# Mutations in a minibinder against a GmrSD C-terminal domain protein

The target is a GmrSD restriction endonuclease C-terminal domain-containing protein from Thermococcus celericrescens, and the sequence used may be a single domain of it.

Target sequence: MRGRNVNVLKRSGRQYLFILYLLMAQNGADDWAGHPITRVPYKDLARHHIFPKEFLNQNLVIDDPTDKEIAINNLGNITLIDKHMNSEIGDLPLHNEDAQRYSGEDRGYISKIGLSESTLEKHFIPLDPDLWKLENYEEFLRERMELIYSALKRTYPRITG

Starting minibinder, 89 residues: MKKISKKIKKLLKEFFKQLLKVHGLDDPEERKEIEKYIKKAKNSKDEEELLNILIEAFNSTDFKDPTSFKLNDNYLAIFYAVFKSKEEE

Modelled complex:
Amino acid sequence: MRGRNVNVLKRSGRQYLFILYLLMAQNGADDWAGHPITRVPYKDLARHHIFPKEFLNQNLVIDDPTDKEIAINNLGNITLIDKHMNSEIGDLPLHNEDAQRYSGEDRGYISKIGLSESTLEKHFIPLDPDLWKLENYEEFLRERMELIYSALKRTYPRITG
Amino acid sequence: MKKISKKIKKLLKEFFKQLLKVHGLDDPEERKEIEKYIKKAKNSKDEEELLNILIEAFNSTDFKDPTSFKLNDNYLAIFYAVFKSKEEE
């Protein structure tokens, strides 16, 4: 499914992010600040890089700048949260090990914020903590995209049929 | 809507009907805004333009929860139908 590798921050990829929003809204996803993402207009939600953008810019090894931009802005690495929470997270990695190694912080943001498994599931974030590590970023993207597309298929199993 | 399939046109008709029902019935200004997007969608040249118009229509309607009256189902059905047709191309 070729649309899954699109840079969602570009005009041609905005459609896929809107699909993600609709699925998350249907599931009652939290904005990580204690409110449903439907509390504010869609346009006012922060487009949060799950592996933070600058963290990936500094540490993800991809030679071609275009391929790197696509990997960083892949739908699999984007979710929708509160603007202030997005700013508070900043460049802190999600996994404790990467936070310690790359940021000198004791905890990554999933542990620091206390994001529950239910919250992570409603954002289609894989629950396996090994997938939250930089070394597994490509597998993280594949697993998250599969979670998103499985949810879409369950909602509309025979839309074209 | 030259290249818009008959199936997508049917879904689009249901989408705008629901959008007017959820957002346009009680507010004449919001109804006028939605009718502007109906006209834009009818004049769209391809499916990408159509989907962007639908997103713009959603954003302009002083947000309501998209799960009201199953509005999100109509959005998902249209977007999925367009994406499936592109994959088969």
């Amino acid at each position: 499914m070729r649309g899954r590798n699109v840079n969602v921050l570009k005009r041609s990829g905005r459609q896929y992010l809107f699909i993600l929003y609709l699925l998350m809204a249907q599931n009652g996803a939290d904005d990580w600040a204690g409110h449903p993402i439907t509390r504010v207009p869609y346009k006012d939600l922060a487009r949060h890089h799950i592996f933070p953008k600058e963290f990936l810019n500094q540490n993800l090894v991809i030679d071609d700048p275009t391929d790197k931009e696509i990997a960083i802005n892949n739908l699999g690495n984007i979710t929708l949260i509160d603007k202030h929470m997005n700013s508070e997270i900043g460049d802190l990695p999600l996994h404790n090990e990467d936070a310690q190694r790359y940021s000198g912080e004791d905890r990554g943001y999933i542990s620091k914020i206390g994001l529950s498994e239910s919250t992570l599931e409603k954002h289609f974030i894989p629950l396996d903590p090994d997938l939250w590590k930089l070394e597994n970023y490509e597998e993280f993207l594949r697993e998250r995209m599969e979670l998103i597309y499985s949810a879409l298929k369950r909602t509309y199993p025979r839309i074209t049929g | 809507m030259k290249k818009i399939s008959k199936k997508i046109k049917k879904l689009l008709k249901e989408f705008f009907k629901q959008l007017l029902k959820v957002h346009g019935l009680d507010d004449p200004e919001e109804r006028k805004e939605i009718e502007k997007y109906i006209k834009k969608a009818k004049n769209s040249k391809d499916e990408e333009e159509l989907l962007n118009i639908l997103i713009e229509a959603f954003n302009s309607t002083d947000f309501k929860d998209p799960t009201s009256f199953k509005l999100n189902d109509n959005y998902l059905a249209i977007f999925y139908a367009v994406f499936k047709s592109k994959e088969e191309e």

The site on the target centers on a helix running through Arg14 to Gln26, with further helical surfaces at Tyr42 and Lys43 and from Leu152 to Ile159. Loops contribute Arg2, Arg11 and Thr38 to Pro41. The binder faces this site with its third and fourth helices and the loop between them.

All structures and effects described here come from a structural model, and remain plausible but untested predictions. Every mutation is in the binder, and each mutant is compared with the baseline, the best design up to that point.

## L76M

L76M is flagged for a possible loss of predicted affinity. Binder Leu76, in helix 4, rests against target Leu22 and Leu23, whereas the mutant has no reliable placement on the target. Methionine is also hydrophobic, so this patch may prefer leucine's compact, branched shape. The baseline is unchanged.

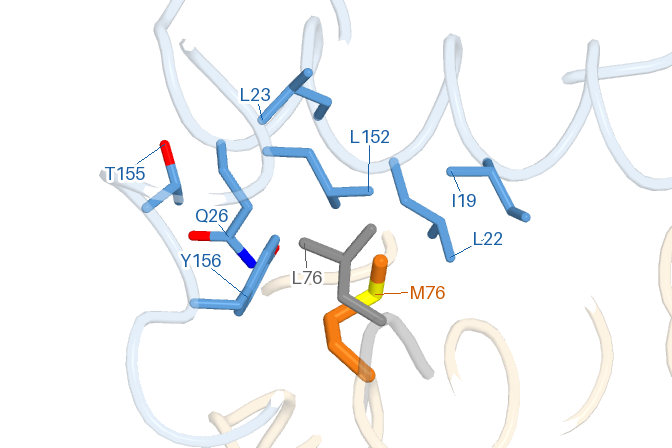
L76M near target Ile19, Leu22, Leu23 and Leu152, with the old side chain gray, the new one orange and target residues blue. These views use one predicted model apiece and draw its polar contacts as dashes; the text goes by what most predictions agree on, which may be fewer bonds.

## F79R

F79R, placed in the baseline, shifts predicted binding unfavorably. Binder Phe79, in helix 4, lies against target Gln15, Phe18 and Ile19. With arginine, the model cannot settle on a complex, probably because a charge replaces an aromatic ring on a largely nonpolar surface. Phe79 stays.

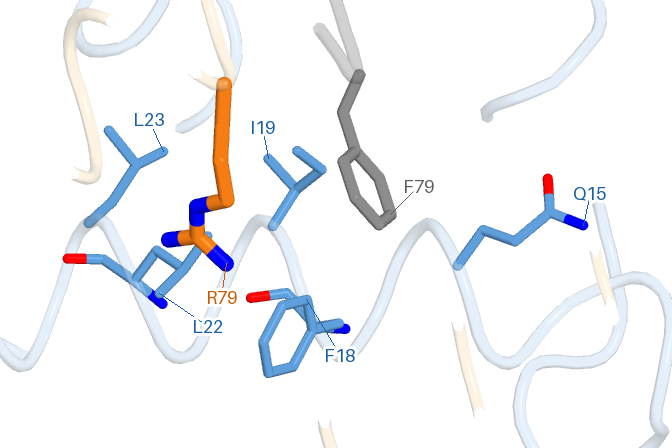
F79R, laid onto the earlier design's pose, with target Gln15, Phe18, Ile19, Leu22 and Leu23.

## E87M

With E87M, predicted binding weakens. Binder Glu87, near the end of helix 4, only grazes target Met1 and Arg2, yet the mutant's docking becomes uncertain. Losing a negative charge near arginine could matter, but such slight contacts do not explain the result. The mutation is dropped.

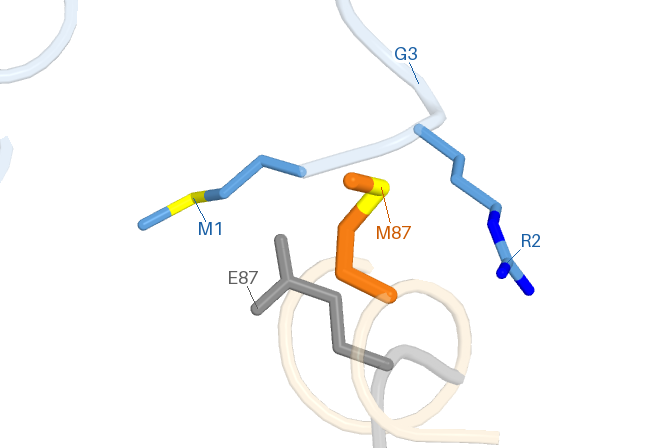
E87M, laid onto the earlier design's pose, with target Met1, Arg2 and Gly3.

## Y75R and K84L

Y75R and K84L together signal a possible drop in modelled affinity. In binder helix 4, Tyr75 covers target Phe18 and Leu22, while Lys84 has no lasting partner on the target. The mutant yields no dependable complex. A charge on this hydrophobic patch is a plausible cause, but the two effects cannot be separated, and neither mutation is kept.

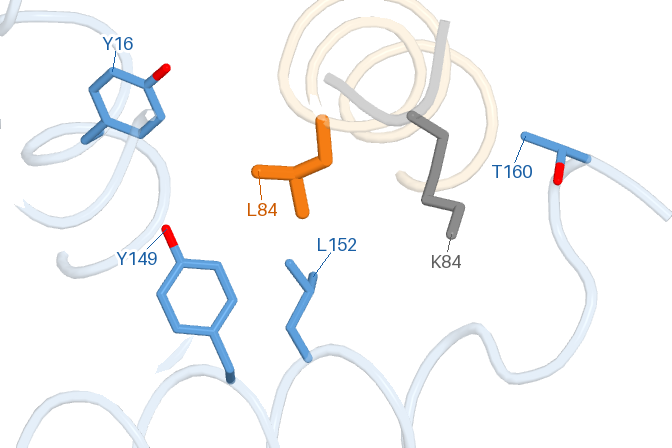
K84L, laid onto the earlier design's pose, with target Tyr16, Tyr149, Leu152 and Thr160.

## N59A and A77Y

Introducing N59A and A77Y moves predicted binding in an unfavorable direction. Binder Asn59, in helix 3, brushes target Tyr42 and Lys43, and binder Ala77, in helix 4, brushes target Tyr156 and Ile159. The mutant cannot be placed with confidence. Removing an amide or adding a bulky ring could each be responsible, and the baseline stands.

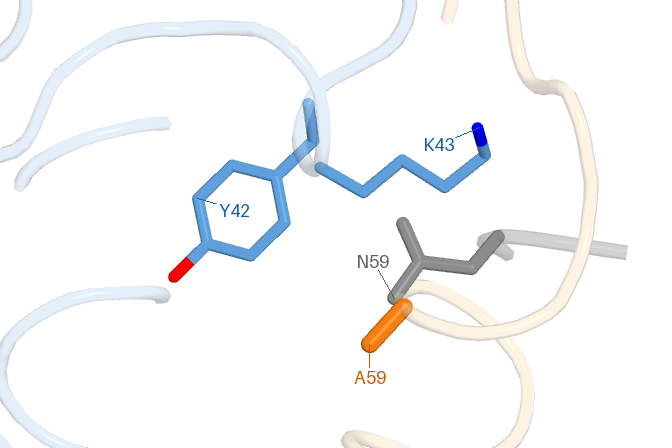
N59A with target Tyr42 and Lys43.

## I55E

With I55E, binding is expected to weaken. Binder Ile55, in helix 3, sits against the ring of target Phe18, and the glutamate mutant has no well-defined binding mode. A carboxylate is costly to shield from water and probably substitutes poorly for this hydrophobic contact, even with target Arg14 nearby. Ile55 stays.

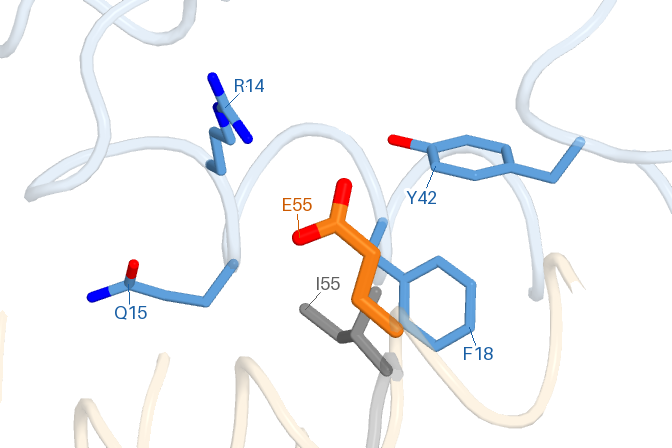
I55E with target Arg14, Gln15, Phe18 and Tyr42.

## F63I

F63I is flagged for a possible gain in predicted affinity. Phe63, in the binder's loop, leans on target Thr38 and Pro41, whereas Ile63 makes a backbone-to-backbone hydrogen bond with target Tyr42. Binder Ile55 gains contact with target Gln15, binder Asn59 meets target Tyr42, and binder Asp62 forms a salt bridge with target Lys43. Binder Tyr75 loses contact with target Phe18.

Because the new hydrogen bond uses the main chain, the smaller side chain probably helps indirectly, by letting the loop settle differently. This mutant becomes the baseline.

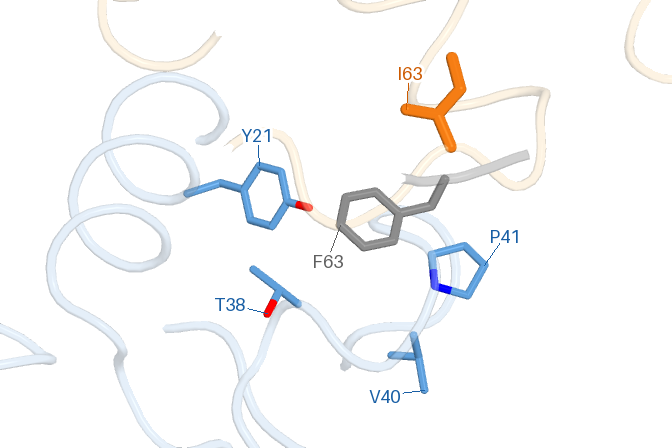
F63I with target Tyr21, Thr38, Val40 and Pro41.

## K7Y

K7Y, added to the baseline, leaves predicted binding about where it was. Binder Lys7, in helix 1, only skims target Ile159, and tyrosine makes no persistent contact. The position appears too peripheral for a ring to help, and the mutation is not carried forward.

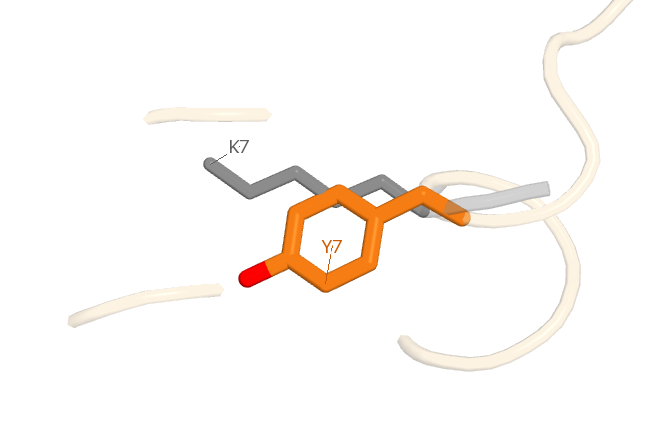
K7Y, with the old binder laid onto the new pose and no target residue close enough to be drawn.

## F58V and P66Q

With F58V and P66Q, predicted binding weakens sharply. Binder Phe58, in helix 3, nestles among target Phe18, Tyr21 and Tyr42, while Pro66, in the binder's loop, lies against target Tyr21, Leu22 and Ala25. The model finds no convincing arrangement for the mutant. Valine cannot span the aromatic cluster as a ring does, and glutamine lacks proline's rigidity, so either or both may be responsible. Neither is kept.

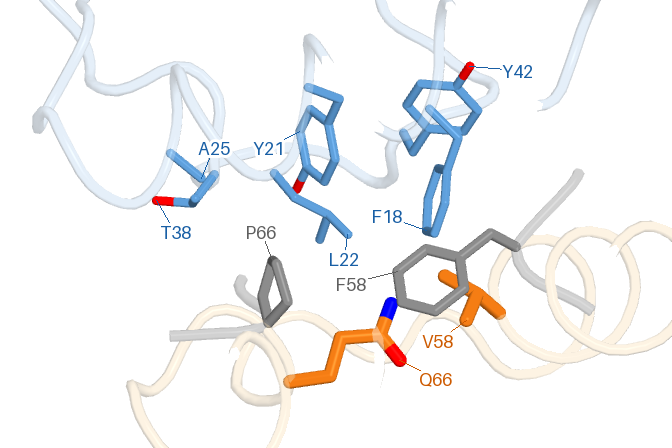
F58V and P66Q with target Phe18, Tyr21, Leu22, Ala25, Thr38 and Tyr42.

## E56D

E56D points to a possible rise in modelled affinity. Binder Glu56, in helix 3, forms a salt bridge with target Arg14, and Asp56 pairs with both Arg11 and Arg14. Binder Asn52 also gains a hydrogen bond to target Arg14. The charge is unchanged, so the shorter side chain seems to position it better between the arginines. E56D joins the baseline.

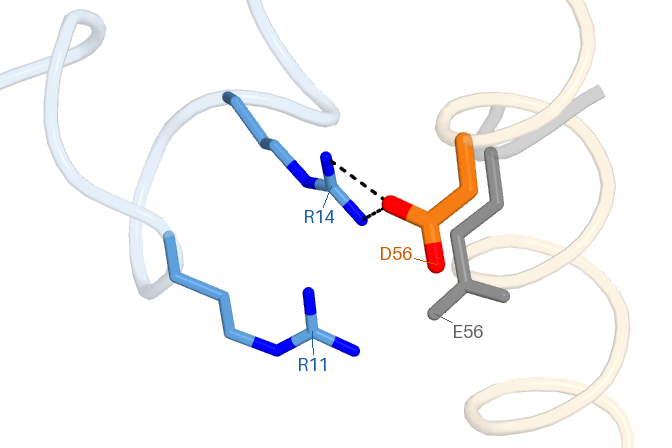
E56D with target Arg11 and Arg14.

## F58Y

F58Y, placed in the baseline, shifts predicted binding favorably. Binder Tyr58 keeps phenylalanine's contacts with target Phe18, Tyr21 and Tyr42, and adds a hydrogen bond to Tyr21. The likely advantage is a hydroxyl that finds a partner without sacrificing the ring.

Nearby, binder Asn52 now lies against target Arg11 and hydrogen-bonds to its backbone, and binder Thr61 gains a backbone hydrogen bond to target Lys43. Binder Leu54 loses target Phe18, and binder Asn59 loses its contact with target Tyr42 and its hydrogen bond to target Arg47. F58Y is carried forward.

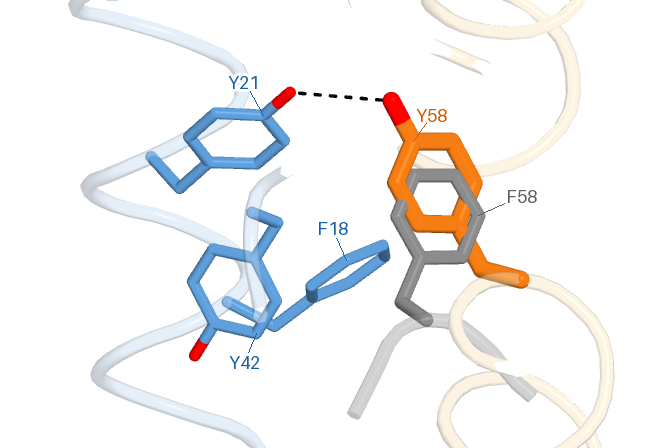
F58Y with target Phe18, Tyr21 and Tyr42.

## E48D and I63E

With E48D and I63E, computed binding falls steeply. Binder Glu48, in helix 3, lightly contacts target Arg11, Ser12 and Gln15, while Asp48 reaches only Gln15. Binder Ile63, by now just brushing target Pro41 and Tyr42, becomes a glutamate that brushes Pro41 alone. Binder Lys64 also loses contact with target Arg39. These modest changes do not account for so large a loss or show which mutation causes it. Both are dropped.

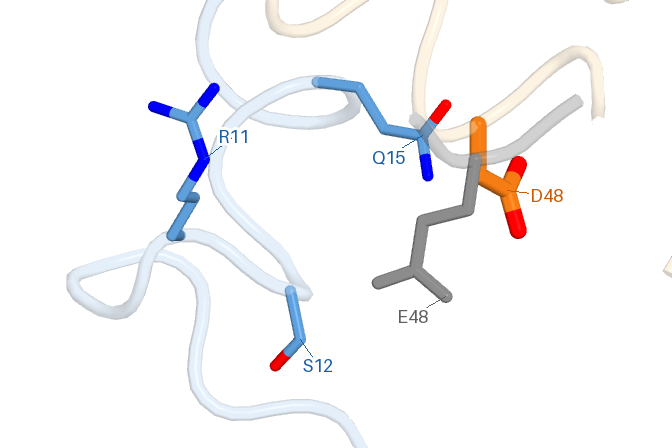
E48D with target Arg11, Ser12 and Gln15.

## D62S and F69L

D62S and F69L are jointly flagged for a possible gain in predicted affinity. Both lie in the binder's loop. Asp62 grazes target Pro41 and Lys43, Ser62 grazes only Pro41, and neither residue at position 69 contacts the target consistently.

Elsewhere, binder Asn52, Tyr75 and Phe79 gain contacts with target Arg14, Ile19 and Tyr16, respectively. Binder Leu51 and Phe79 lose target Gln15, and binder Tyr58 loses target Tyr42. The benefit may come from an adjusted loop reseating the helices, but neither mutation can be credited alone. Both enter the baseline.

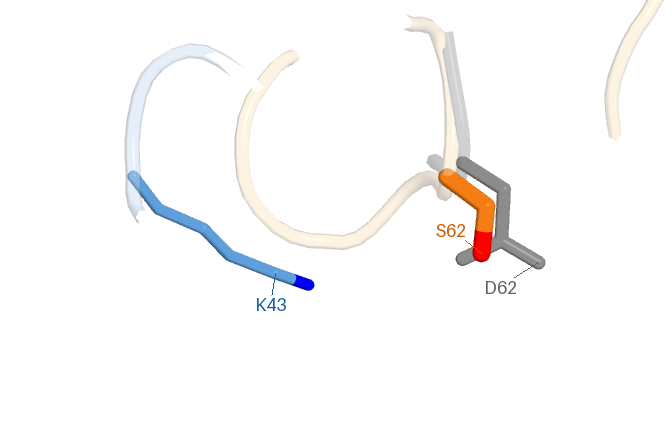
D62S with target Lys43.

## I63E

I63E, placed alone in the baseline, shifts predicted binding strongly for the worse. Where binder Ile63 only skims target Pro41 and Tyr42, glutamate presses against Pro41 and Lys43 and forms a salt bridge with the lysine. The whole binder shifts, however. Its Glu48, Leu51 and Tyr58 gain contacts with target Ser12, Gln15 and Tyr42, respectively. Its Glu49 loses a salt bridge with target Arg11, and its Asn52 loses backbone hydrogen bonds with target Arg11 and Arg14.

The local charge pair apparently does not repay the disruption along helix 3. Glu63 may also have contributed to the predicted loss seen alongside E48D, although it forms no salt bridge there. Ile63 stays.

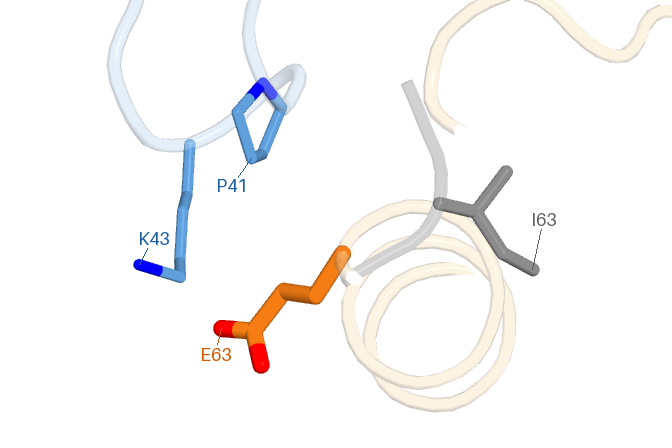
I63E with target Pro41 and Lys43.

## F83L

With F83L, modelled binding weakens. In this baseline, binder Phe83, in helix 4, lies against target Arg2, whereas leucine contacts target Tyr16. Binder Leu51 regains target Gln15, but binder Asn52 loses its packing against target Arg14, and binder Tyr80 loses a hydrogen bond to the backbone of target Leu152. A flat ring may suit the arginine better and help keep helix 4 in place. Phe83 is retained.

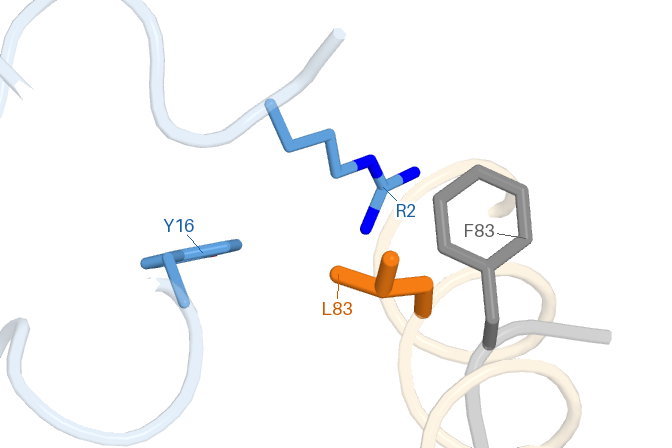
F83L with target Arg2 and Tyr16.

## D56H and K86R

D56H and K86R together are flagged for a large possible loss of predicted affinity. Binder Asp56 forms salt bridges with target Arg11 and Arg14, while histidine merely grazes Arg14. In binder helix 4, Lys86 brushes target Arg2, and Arg86 instead brushes target Gln15 and Tyr16.

Binder Asn52 loses its packing against target Arg11 and its hydrogen bonds with Arg14, although binder Leu51, Tyr58 and Phe79 gain contacts with target Gln15, Tyr42 and Phe18, respectively. Loss of the acidic anchor is the likelier explanation, but D56H is not tested alone. Neither mutation is kept.

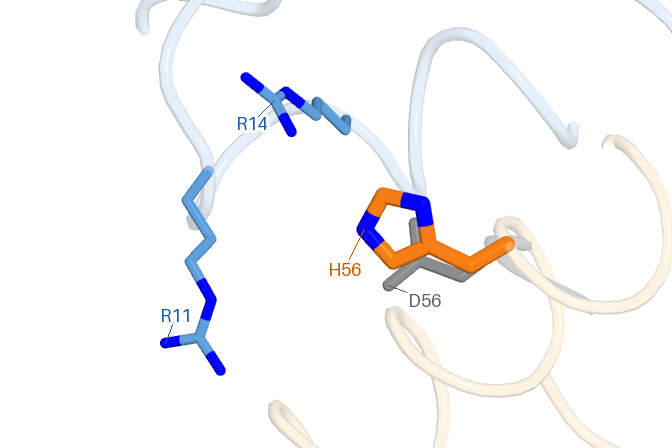
D56H with target Arg11 and Arg14.

## The final design

The best design carries E56D, F58Y, D62S, F63I and F69L. It is predicted to bind far better than the starting design, and its interface is modelled with confidence.

Final sequence: MKKISKKIKKLLKEFFKQLLKVHGLDDPEERKEIEKYIKKAKNSKDEEELLNILIDAYNSTSIKDPTSLKLNDNYLAIFYAVFKSKEEE

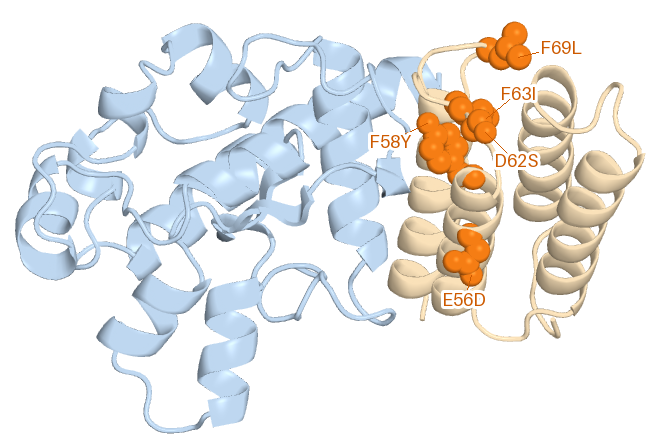
The whole final complex, with the target pale blue, the binder pale orange and side chains that differ from the start as orange spheres.

## What the target wants from a binder

The predictions favor hydrophobic coverage of target Phe18, Ile19 and Leu22 by binder Ile55, Tyr75, Leu76 and Phe79. They prefer leucine to methionine at binder position 76, and phenylalanine to leucine at 83, beside target Arg2. At binder position 58 they favor tyrosine, which combines aromatic packing with a hydrogen bond to target Tyr21.

Around this core, the favored design is polar. Binder Asp56, preferred over glutamate, works with Glu49 and Asn52 to hold target Arg11 and Arg14. On the other flank, binder Asp73 pairs with target Arg158, and binder Tyr80 lies along target Leu152, Tyr156 and Ile159 while hydrogen-bonding to Thr155, although neither position is varied. In the binder's loop, Pro66 rests on the target helix, and the predictions favor isoleucine at 63, with Ser62 and Leu69 supported only as a pair.

The predictions argue against charges at binder positions 55 and 79 and, with less certainty, against arginine at 75, a small side chain at 58 and removal of the acid at 56. They also disfavor glutamate at 63, where a new salt bridge comes with a shifted binder and weaker predicted binding.